Mutations at the interface between an antibody Fv and a heavy-metal-associated domain

A tryptophan in a loop, the only one in the target sequence, marked the site addressed on a heavy-metal-associated domain-containing protein from Bacillaceae. The binder was an antibody Fv. Nothing was measured in the laboratory: every structure and every outcome was a computed prediction.

Target sequence: METRKISIVNLASQEDAEKVKQVLRDVWGIRGVDINVDKREAIVSFDAKAASFIDFQQAIADCGYQLENPEGDIKQDEF

Starting Fv: VH: QVQLVQSGAEVKKPGASVKVSCKASGYTSTSRIVHWVRQAPGQGLEWMGYITLTTGRTKYNEKFKGKATMTSDTSASTAYMELSSLRSDDTAVYYCARNEQEQYYFHYWGQGTTVTVSS VL: DIVMTQSPSTLSASVGDRVTITCKASQSVDNYLAWYQQKPGKAPKLLISDATTLQSGVPSRFSGSGSGTEFTLTISSLQPDDFATYFCQQSSDAVVTFGQGTKLEIK

Co-folded model of the target and the binder:
């Protein structure tokens, strides 16, 4: 079990938070998700054997959200 | 409440391709991940991988990379799996399955699609 | 890949018997283990999740136990409807794997 923080540049609204939360809850290995819009952060708790941190970062990026200082090789569009 | 309805049985010749569909309904407590599981005649179950319907994100069992291609049609709530370059040992029942959110077991199964590859 | 080995491969028993099926993992899967029942021509049905949690609608004569590398499925009093093949499944890592199955035949 790992708990990690993902910083999301364009997380601006509760609508964004709900979209990001649903995307993260659909990643295999997820155990818990908390979104803080004010801090522009997602907190993920997951099974490290079943998923890697990059999987959660990539899922957010695939939905069009820009990550701040991502770890690993993440494919995302520039703002 | 949740239903997974798969496309009908297929009979194919070696070298052909086949595309199996899985239409999902009932999104309340279920994840949007669709898994594919195969069962060769008289054999056990093999997990092939998954696709997330809303994003198209895939994860493949390495054993099936190059054989299986998973796609989705989000507007139709439908997952697809295409098997290429069919051989006789691809003869099997192919199931789609779904898990409850944040749970990692197959709570819901399609009825299965029998693919028969014979010359 | 985590190899799941079931025993026995085939089990014959009479109605009313207590039946135990074992599943061994090649490495620890913690409690990330499920049991499925499959009848001929049908999709598998989830019986037990997280090693011990009985699914809704599954008769209380079914129970699961174990953790780590060794798990059991128990049917406390075998019924005619329990004739089926049973599979264990682990989901502790990125590759989901199943046991090879145990065919339960009613004498």
């Amino acid at each position: 079990m790992e708990t990690r923080k993902i910083s999301i540049v364009n997380l601006a609204s509760q609508e964004d938070a709900e979209k990001v939360k649903q995307v993260l809850r659909d990643v295999w290995g997820i155990r818990g998700v908390d979104i803080n819009v004010d801090k522009r952060e997602a907190i993920v708790s997951f099974d490290a054997k079943a998923a890697s941190f990059i999987d959660f970062q990539q899922a957010i990026a695939d939905c069009g959200y820009q990550l701040e200082n991502p770890e690993g090789d993440i494919k995302q569009d520039e703002f | 409440q949740v239903q997974l309805v798969q496309s009908g049985a297929e009979v194919k010749k070696p070298g052909a391709s086949v595309k199996v569909s899985c239409k999902a309904s009932g999104y309340t407590s279920t994840s949007r991940i669709v898994h594919w599981v195969r069962q060769a005649p008289g054999q056990g179950l093999e997990w092939m991988g998954y696709i997330t319907l809303t994003t198209g994100r895939t994860k493949y069992n390495e054993k099936f990379k190059g054989k299986a291609t998973m796609t989705s049609d989000t507007s139709a709530s439908t997952a697809y799996m295409e098997l290429s370059s069919l051989r006789s040992d691809d003869t099997a029942v192919y199931y789609c399955a779904r898990n409850e959110q944040e749970q990692y077991y197959f709570h819901y199964w399609g009825q299965g699609t029998t693919v028969t590859v014979s010359s | 890949d985590i190899v799941m080995t079931q025993s026995p491969s085939t089990l014959s028993a009479s109605v009313g018997d207590r039946v135990t099926i074992t599943c061994k993992a090649s490495q620890s899967v913690d409690n990330y283990l499920a049991w499925y029942q499959q009848k001929p021509g049908k999709a598998p049905k989830l019986l037990i999740s997280d090693a011990t949690t009985l699914q809704s609608g599954v008769p209380s004569r079914f129970s699961g136990s174990g953790s780590g590398t060794e798990f059991t499925l128990t049917i406390s009093s075998l019924q005619p409807d329990d004739f089926a093949t049973y599979f264990c499944q682990q989901s502790s890592d990125a590759v989901v794997t199943f046991g090879q199955g145990t065919k339960l035949e009613i004498k």

Binder residues carry the prefix H: or L: for the heavy or light chain, and target residues carry none. Numbering is sequential along each chain and follows no antibody scheme. In the starting model, the tryptophan, W28, lay among H:I33, H:H35, H:Y50, H:N99, H:Y104 and L:V96, with the charged residues R25, D26, R31, D47, K49 and D55 around it. Each mutant was built on and compared with the reference, the best design up to that point.

The first mutant carried Y to N at position H:104 in CDR-H3, where the tyrosine had lain across W28, G29, I30 and R31 and hydrogen-bonded to the I30 backbone. Predicted binding moved upward, and the mutant became the reference. The asparagine touched W28 and G29 and bonded to the G29 backbone, while H:Q101 gained a hydrogen bond to D26 and L:D50 a salt bridge to R31. The shorter side chain probably satisfied the loop backbone while freeing R31 for the light chain.

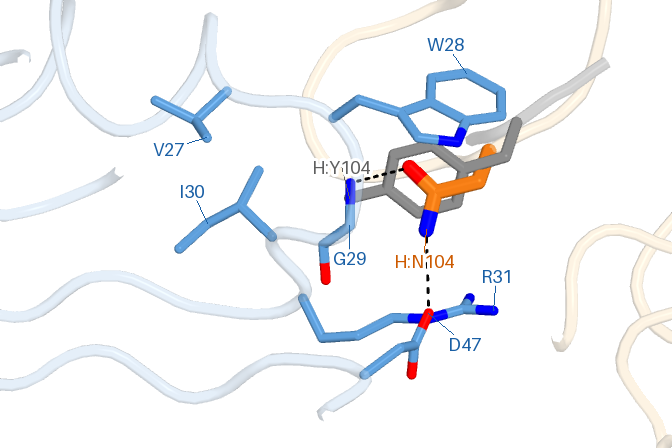
Y to N at position H:104 beside target W28, G29, I30 and R31, with the old side chain gray, the new one orange and target residues blue. The close-ups each come from a single predicted structure, whose polar contacts are dashed; the text follows the consensus of the predictions, so the two can differ.

The next mutant combined R to K at position H:32 and I to M at H:33, both in CDR-H1, with R to Y at H:57 in CDR-H2. In the reference, H:R32 formed a salt bridge with D26, H:I33 touched D26, V27 and W28, and H:R57 met Q58 and paired with D62. With these swapped in, the Fv ended up a far weaker predicted binder and was set aside. The tyrosine rested on Q58 and A59, but both salt bridges disappeared, as did the links from H:N104 to the G29 backbone and from L:D50 to R31. Lost charge pairing or the longer methionine may have contributed, though no mutation could be blamed individually.

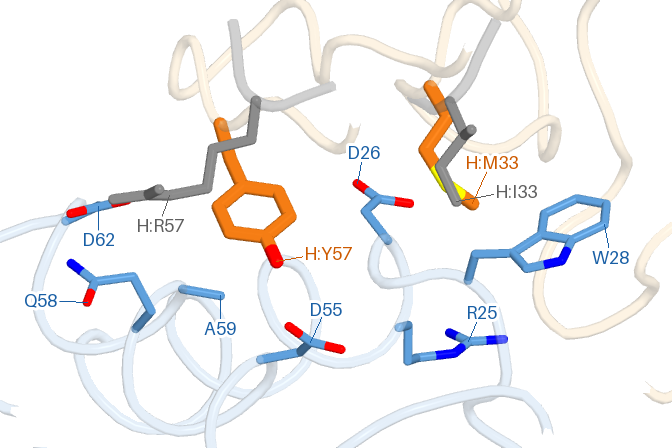
I to M at position H:33 and R to Y at H:57, with target D26, W28, Q58, A59 and D62.

N to I at position H:99 altered a CDR-H3 residue lying against W28. The change greatly decreased computed affinity and was not kept. Isoleucine still met the indole, but the hydrogen bonds from H:Q101 to D26 and from H:N104 to G29 were lost, suggesting that a branched, nonpolar side chain disturbed the seating of the loop.

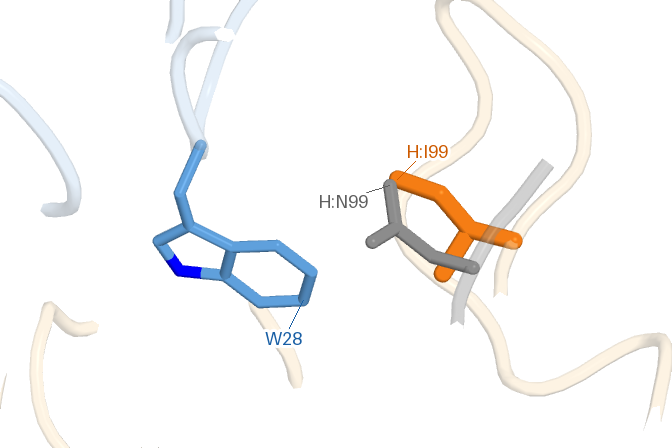
N to I at position H:99 beside target W28.

A to I at position L:94 enlarged a CDR-L3 residue whose backbone bonded to that of K49. Predicted binding moved in neither direction, and the reference stood. The bond persisted, as expected of a main-chain interaction, and the larger side chain found no steady partner, although H:T55 and H:R57 settled against D62.

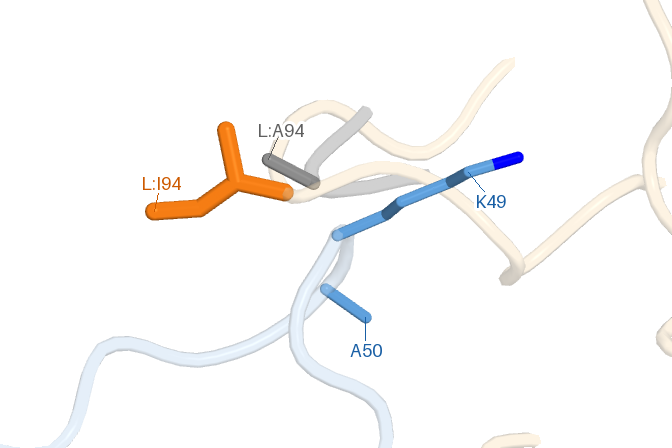
A to I at position L:94 near target K49 and A50.

R to L at position H:32 was then paired with I to L at H:33, replacing the residues that bridged to D26 and spanned D26 to W28. The resulting Fv was predicted to bind much like the reference and was not adopted. H:L32 kept its backbone bond to D26 without the salt bridge, H:L33 touched only W28, and H:S31 came against D26. Either the lost contacts mattered little or opposing effects cancelled.

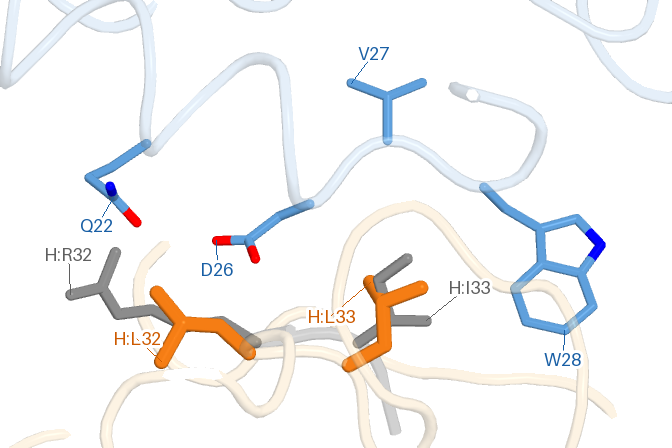
R to L at position H:32 and I to L at H:33, with target D26, V27 and W28.

R to K at position H:32 was next made alone, where arginine held D26 by a backbone bond, close contact and a salt bridge. This change increased predicted affinity and was carried forward. Lysine lost the salt bridge and gained nothing, so the contacts did not explain the improvement. The result did suggest that the earlier triple mutant had suffered from its other mutations, or from their combination.

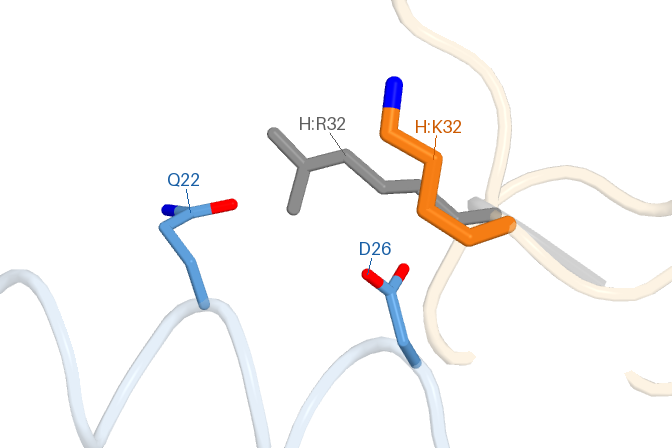
R to K at position H:32 near target Q22 and D26.

D to S at position L:30 removed a charge from a CDR-L1 residue with no lasting hold on the target. Computed binding stayed level, leaving the reference unchanged. Serine was equally detached, and the loss of a hydrogen bond between L:S92 and K49 carried no evident cost.

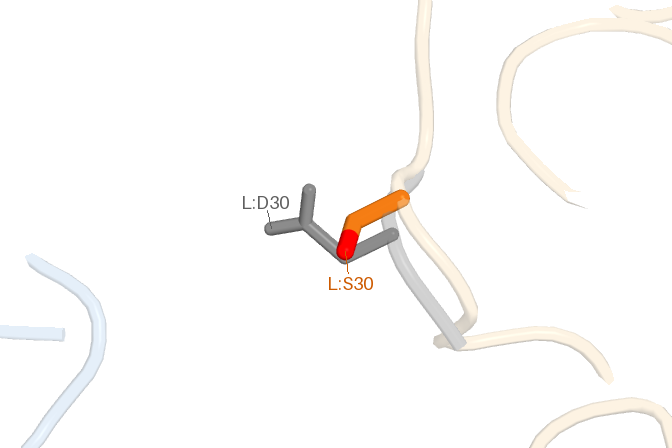
D to S at position L:30, with no target residue near enough to be drawn.

K to Y at position H:32 put a ring where lysine had rested on D26 and bonded to it through the backbone. With tyrosine in place, the Fv was a weaker binder in prediction, so lysine stayed. Both interactions survived, and the contacts again offered no explanation for the preference at this position.

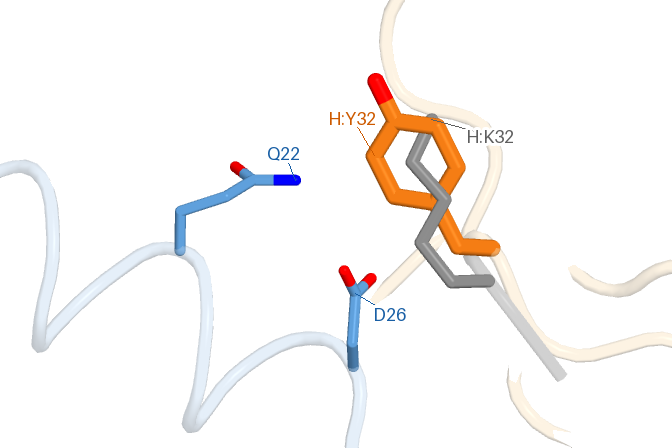
K to Y at position H:32 near target Q22 and D26.

Another mutant joined K to R at position H:32, E to D at H:102 in CDR-H3 and D to G at L:93 in CDR-L3. The lysine had contacted D26, the glutamate had paired with R25 and touched R31, and the aspartate had only grazed K49 and A50. Together the changes decreased modelled affinity and were discarded. H:R32 regained its salt bridge and H:D102 kept the glutamate's contacts, but the bonds from H:Q101 to D26 and from L:S92 to K49 vanished. Undoing the favorable lysine plausibly explained at least part of the decline.

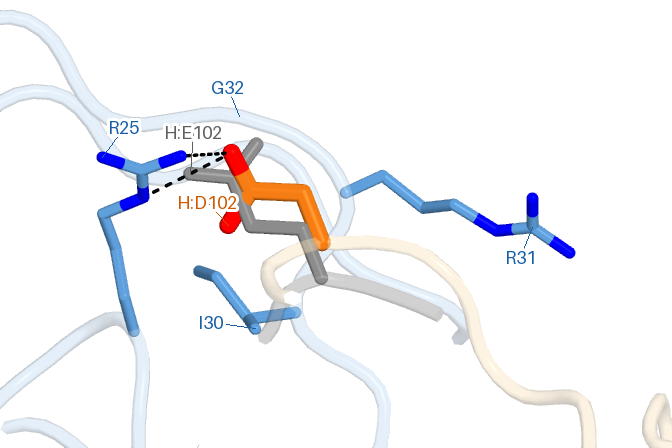
E to D at position H:102 with target R25, I30, R31 and G32.

In the light chain, D to S at position L:30 and A to I at L:94 were combined with V to P at L:96 in CDR-L3. The aspartate had stood clear of the target, the alanine had bonded to the K49 backbone, and the valine had flanked W28. Predicted binding rose, and all three entered the reference. H:I33 drew away from D26 and K49 lost its bonds to L:S28 and L:S92, but L:I94 kept its own, added a backbone bond to W28 and lay against A50 and A51. Backbone bonds also appeared from H:E102 to R25 and from L:S91 to R31. Since the first two mutations had been neutral alone, the proline, still beside W28, may have reshaped the loop so that isoleucine could engage, although it was never tested separately.

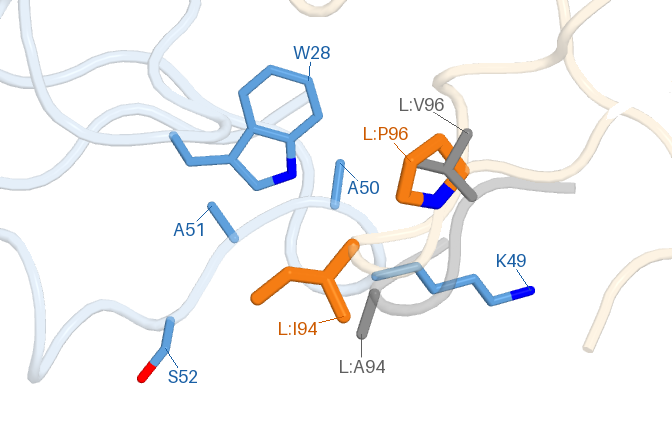
A to I at position L:94 and V to P at L:96, with target W28, K49, A50 and A51.

In CDR-H1, T to V at position H:30 accompanied I to L at H:33. The threonine had merely brushed D26, and the isoleucine had touched V27 and W28. Swapping in the pair gave a stronger predicted binder, which became the reference. Valine remained peripheral, leucine met only W28, and H:S31 gained a hydrogen bond to the D26 backbone. A small adjustment of the loop could explain the gain, but neither mutation was isolated.

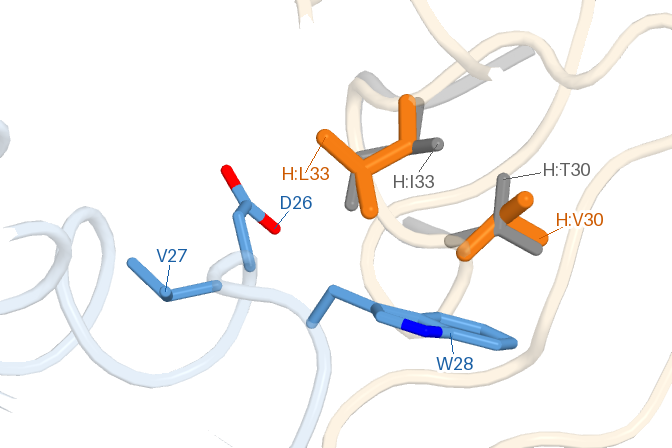
T to V at position H:30 and I to L at H:33, with target D26, V27 and W28.

L to F at position H:33 then replaced that neighbor of W28 with an aromatic residue. The change sharply decreased predicted affinity, and leucine was retained. Phenylalanine reached D26, V27 and W28, and H:K32 gained a salt bridge to D26, yet the backbone-mediated bonds linking H:S31 and H:K32 to D26 were lost. The ring was probably too bulky to let CDR-H1 sit as before, despite its broader contact.

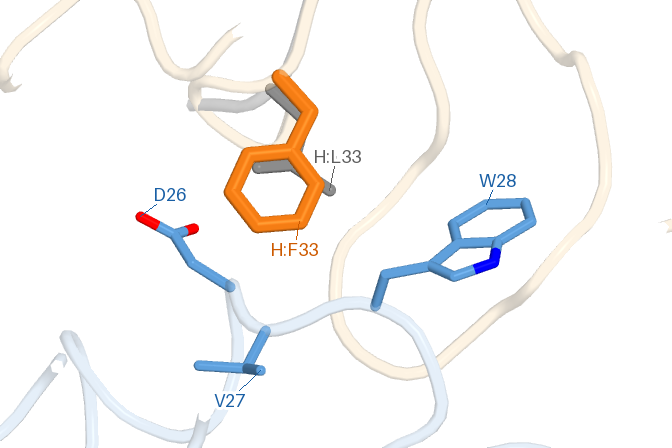
L to F at position H:33 beside target D26, V27 and W28.

Q to W at position H:101 replaced a CDR-H3 glutamine that hydrogen-bonded to Q22, R25 and D26 on a target helix. Computed binding moved downward, and the reference stood. The new residue lay on R25 and bonded only to D26, while H:E102 lost its backbone bond to R25. An amide both donates and accepts hydrogen bonds, which likely suited this polar surface better than an indole, whose nitrogen only donates.

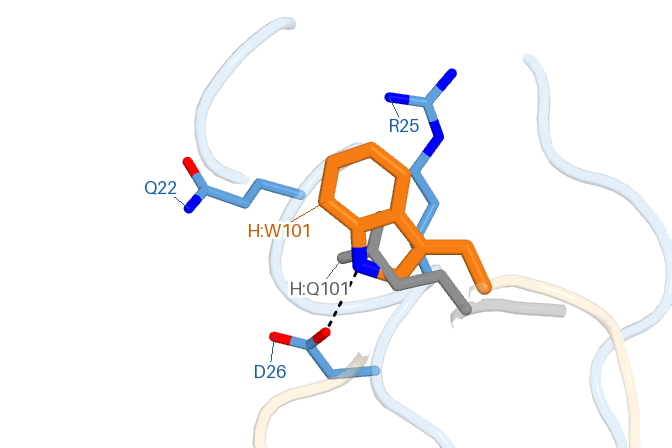
Q to W at position H:101 beside target Q22, R25 and D26.

S to A at position L:28 removed a CDR-L1 hydroxyl from a residue in only glancing contact with K49. The Fv ended up with about the predicted binding of the reference, which was kept. Alanine was just as marginal, consistent with a position at the rim of the interface.

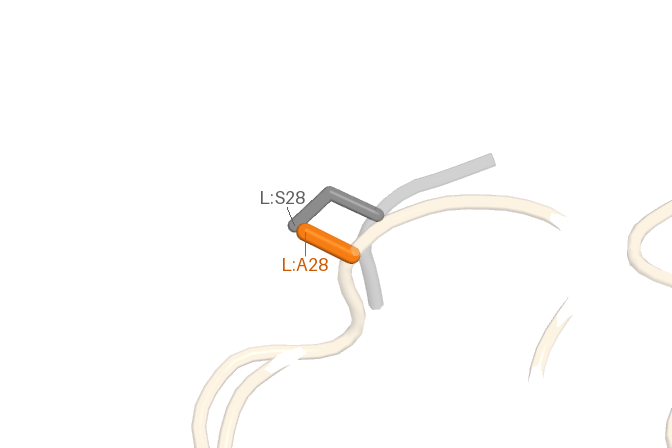
S to A at position L:28, with no target residue near enough to be drawn.

N to V at position H:99 revisited the asparagine lying against W28. The change lowered expected affinity and was not adopted. Valine kept that contact, so the contacts alone gave no reason. Because isoleucine had also been unfavorable, the position seemed to prefer polarity or to tolerate branching near the backbone poorly.

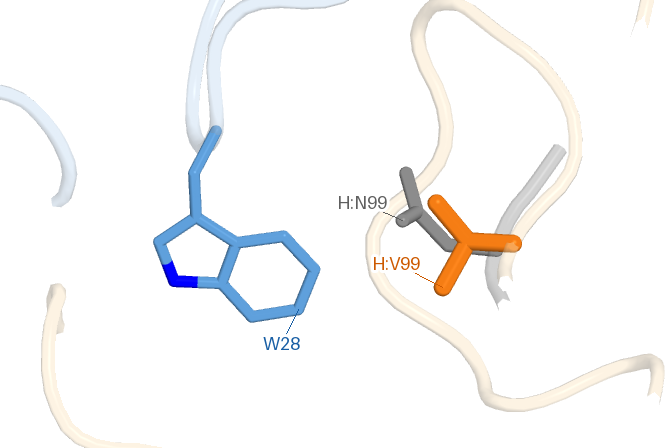
N to V at position H:99 beside target W28.

The best design overall carried T to V at position H:30, R to K at H:32, I to L at H:33, Y to N at H:104, D to S at L:30, A to I at L:94 and V to P at L:96. It was predicted to bind far better than the starting Fv, through a confidently modelled interface.

Final Fv: VH: QVQLVQSGAEVKKPGASVKVSCKASGYTSVSKLVHWVRQAPGQGLEWMGYITLTTGRTKYNEKFKGKATMTSDTSASTAYMELSSLRSDDTAVYYCARNEQEQNYFHYWGQGTTVTVSS VL: DIVMTQSPSTLSASVGDRVTITCKASQSVSNYLAWYQQKPGKAPKLLISDATTLQSGVPSRFSGSGSGTEFTLTISSLQPDDFATYFCQQSSDIVPTFGQGTKLEIK

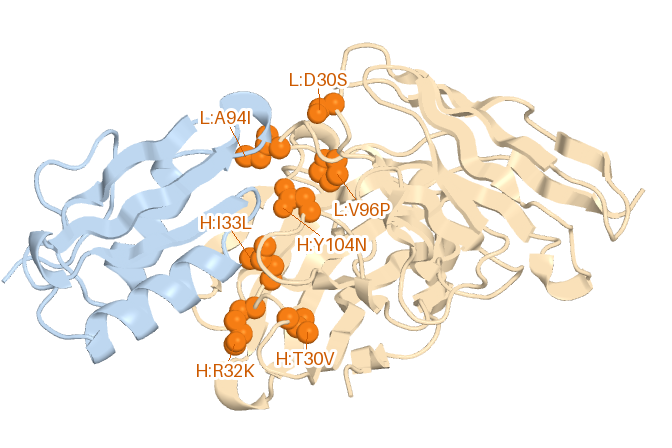
The whole final complex, with the target pale blue, the binder pale orange and side chains that differ from the start as orange spheres.

Taken together, the predictions favored enclosing W28 with aromatic residues at H:35, H:50 and H:106, leucine at H:33, proline at L:96 and small polar asparagines at H:99 and H:104. Around this core, they favored glutamine at H:101 for the polar helix, lysine at H:32 beside D26 and, in company with the proline, isoleucine at L:94 against A50 and A51. The best design also retained charge pairs from H:E102 to R25, H:R57 to D62 and H:K59 to D55, whereas single mutations at L:28 and L:30 made little difference. The predictions disfavored the aromatic residues tried at H:32, H:33, H:101 and H:104 and branched hydrophobic residues at H:99, and generally preferred a fit that preserved hydrogen bonds to one that added bulk.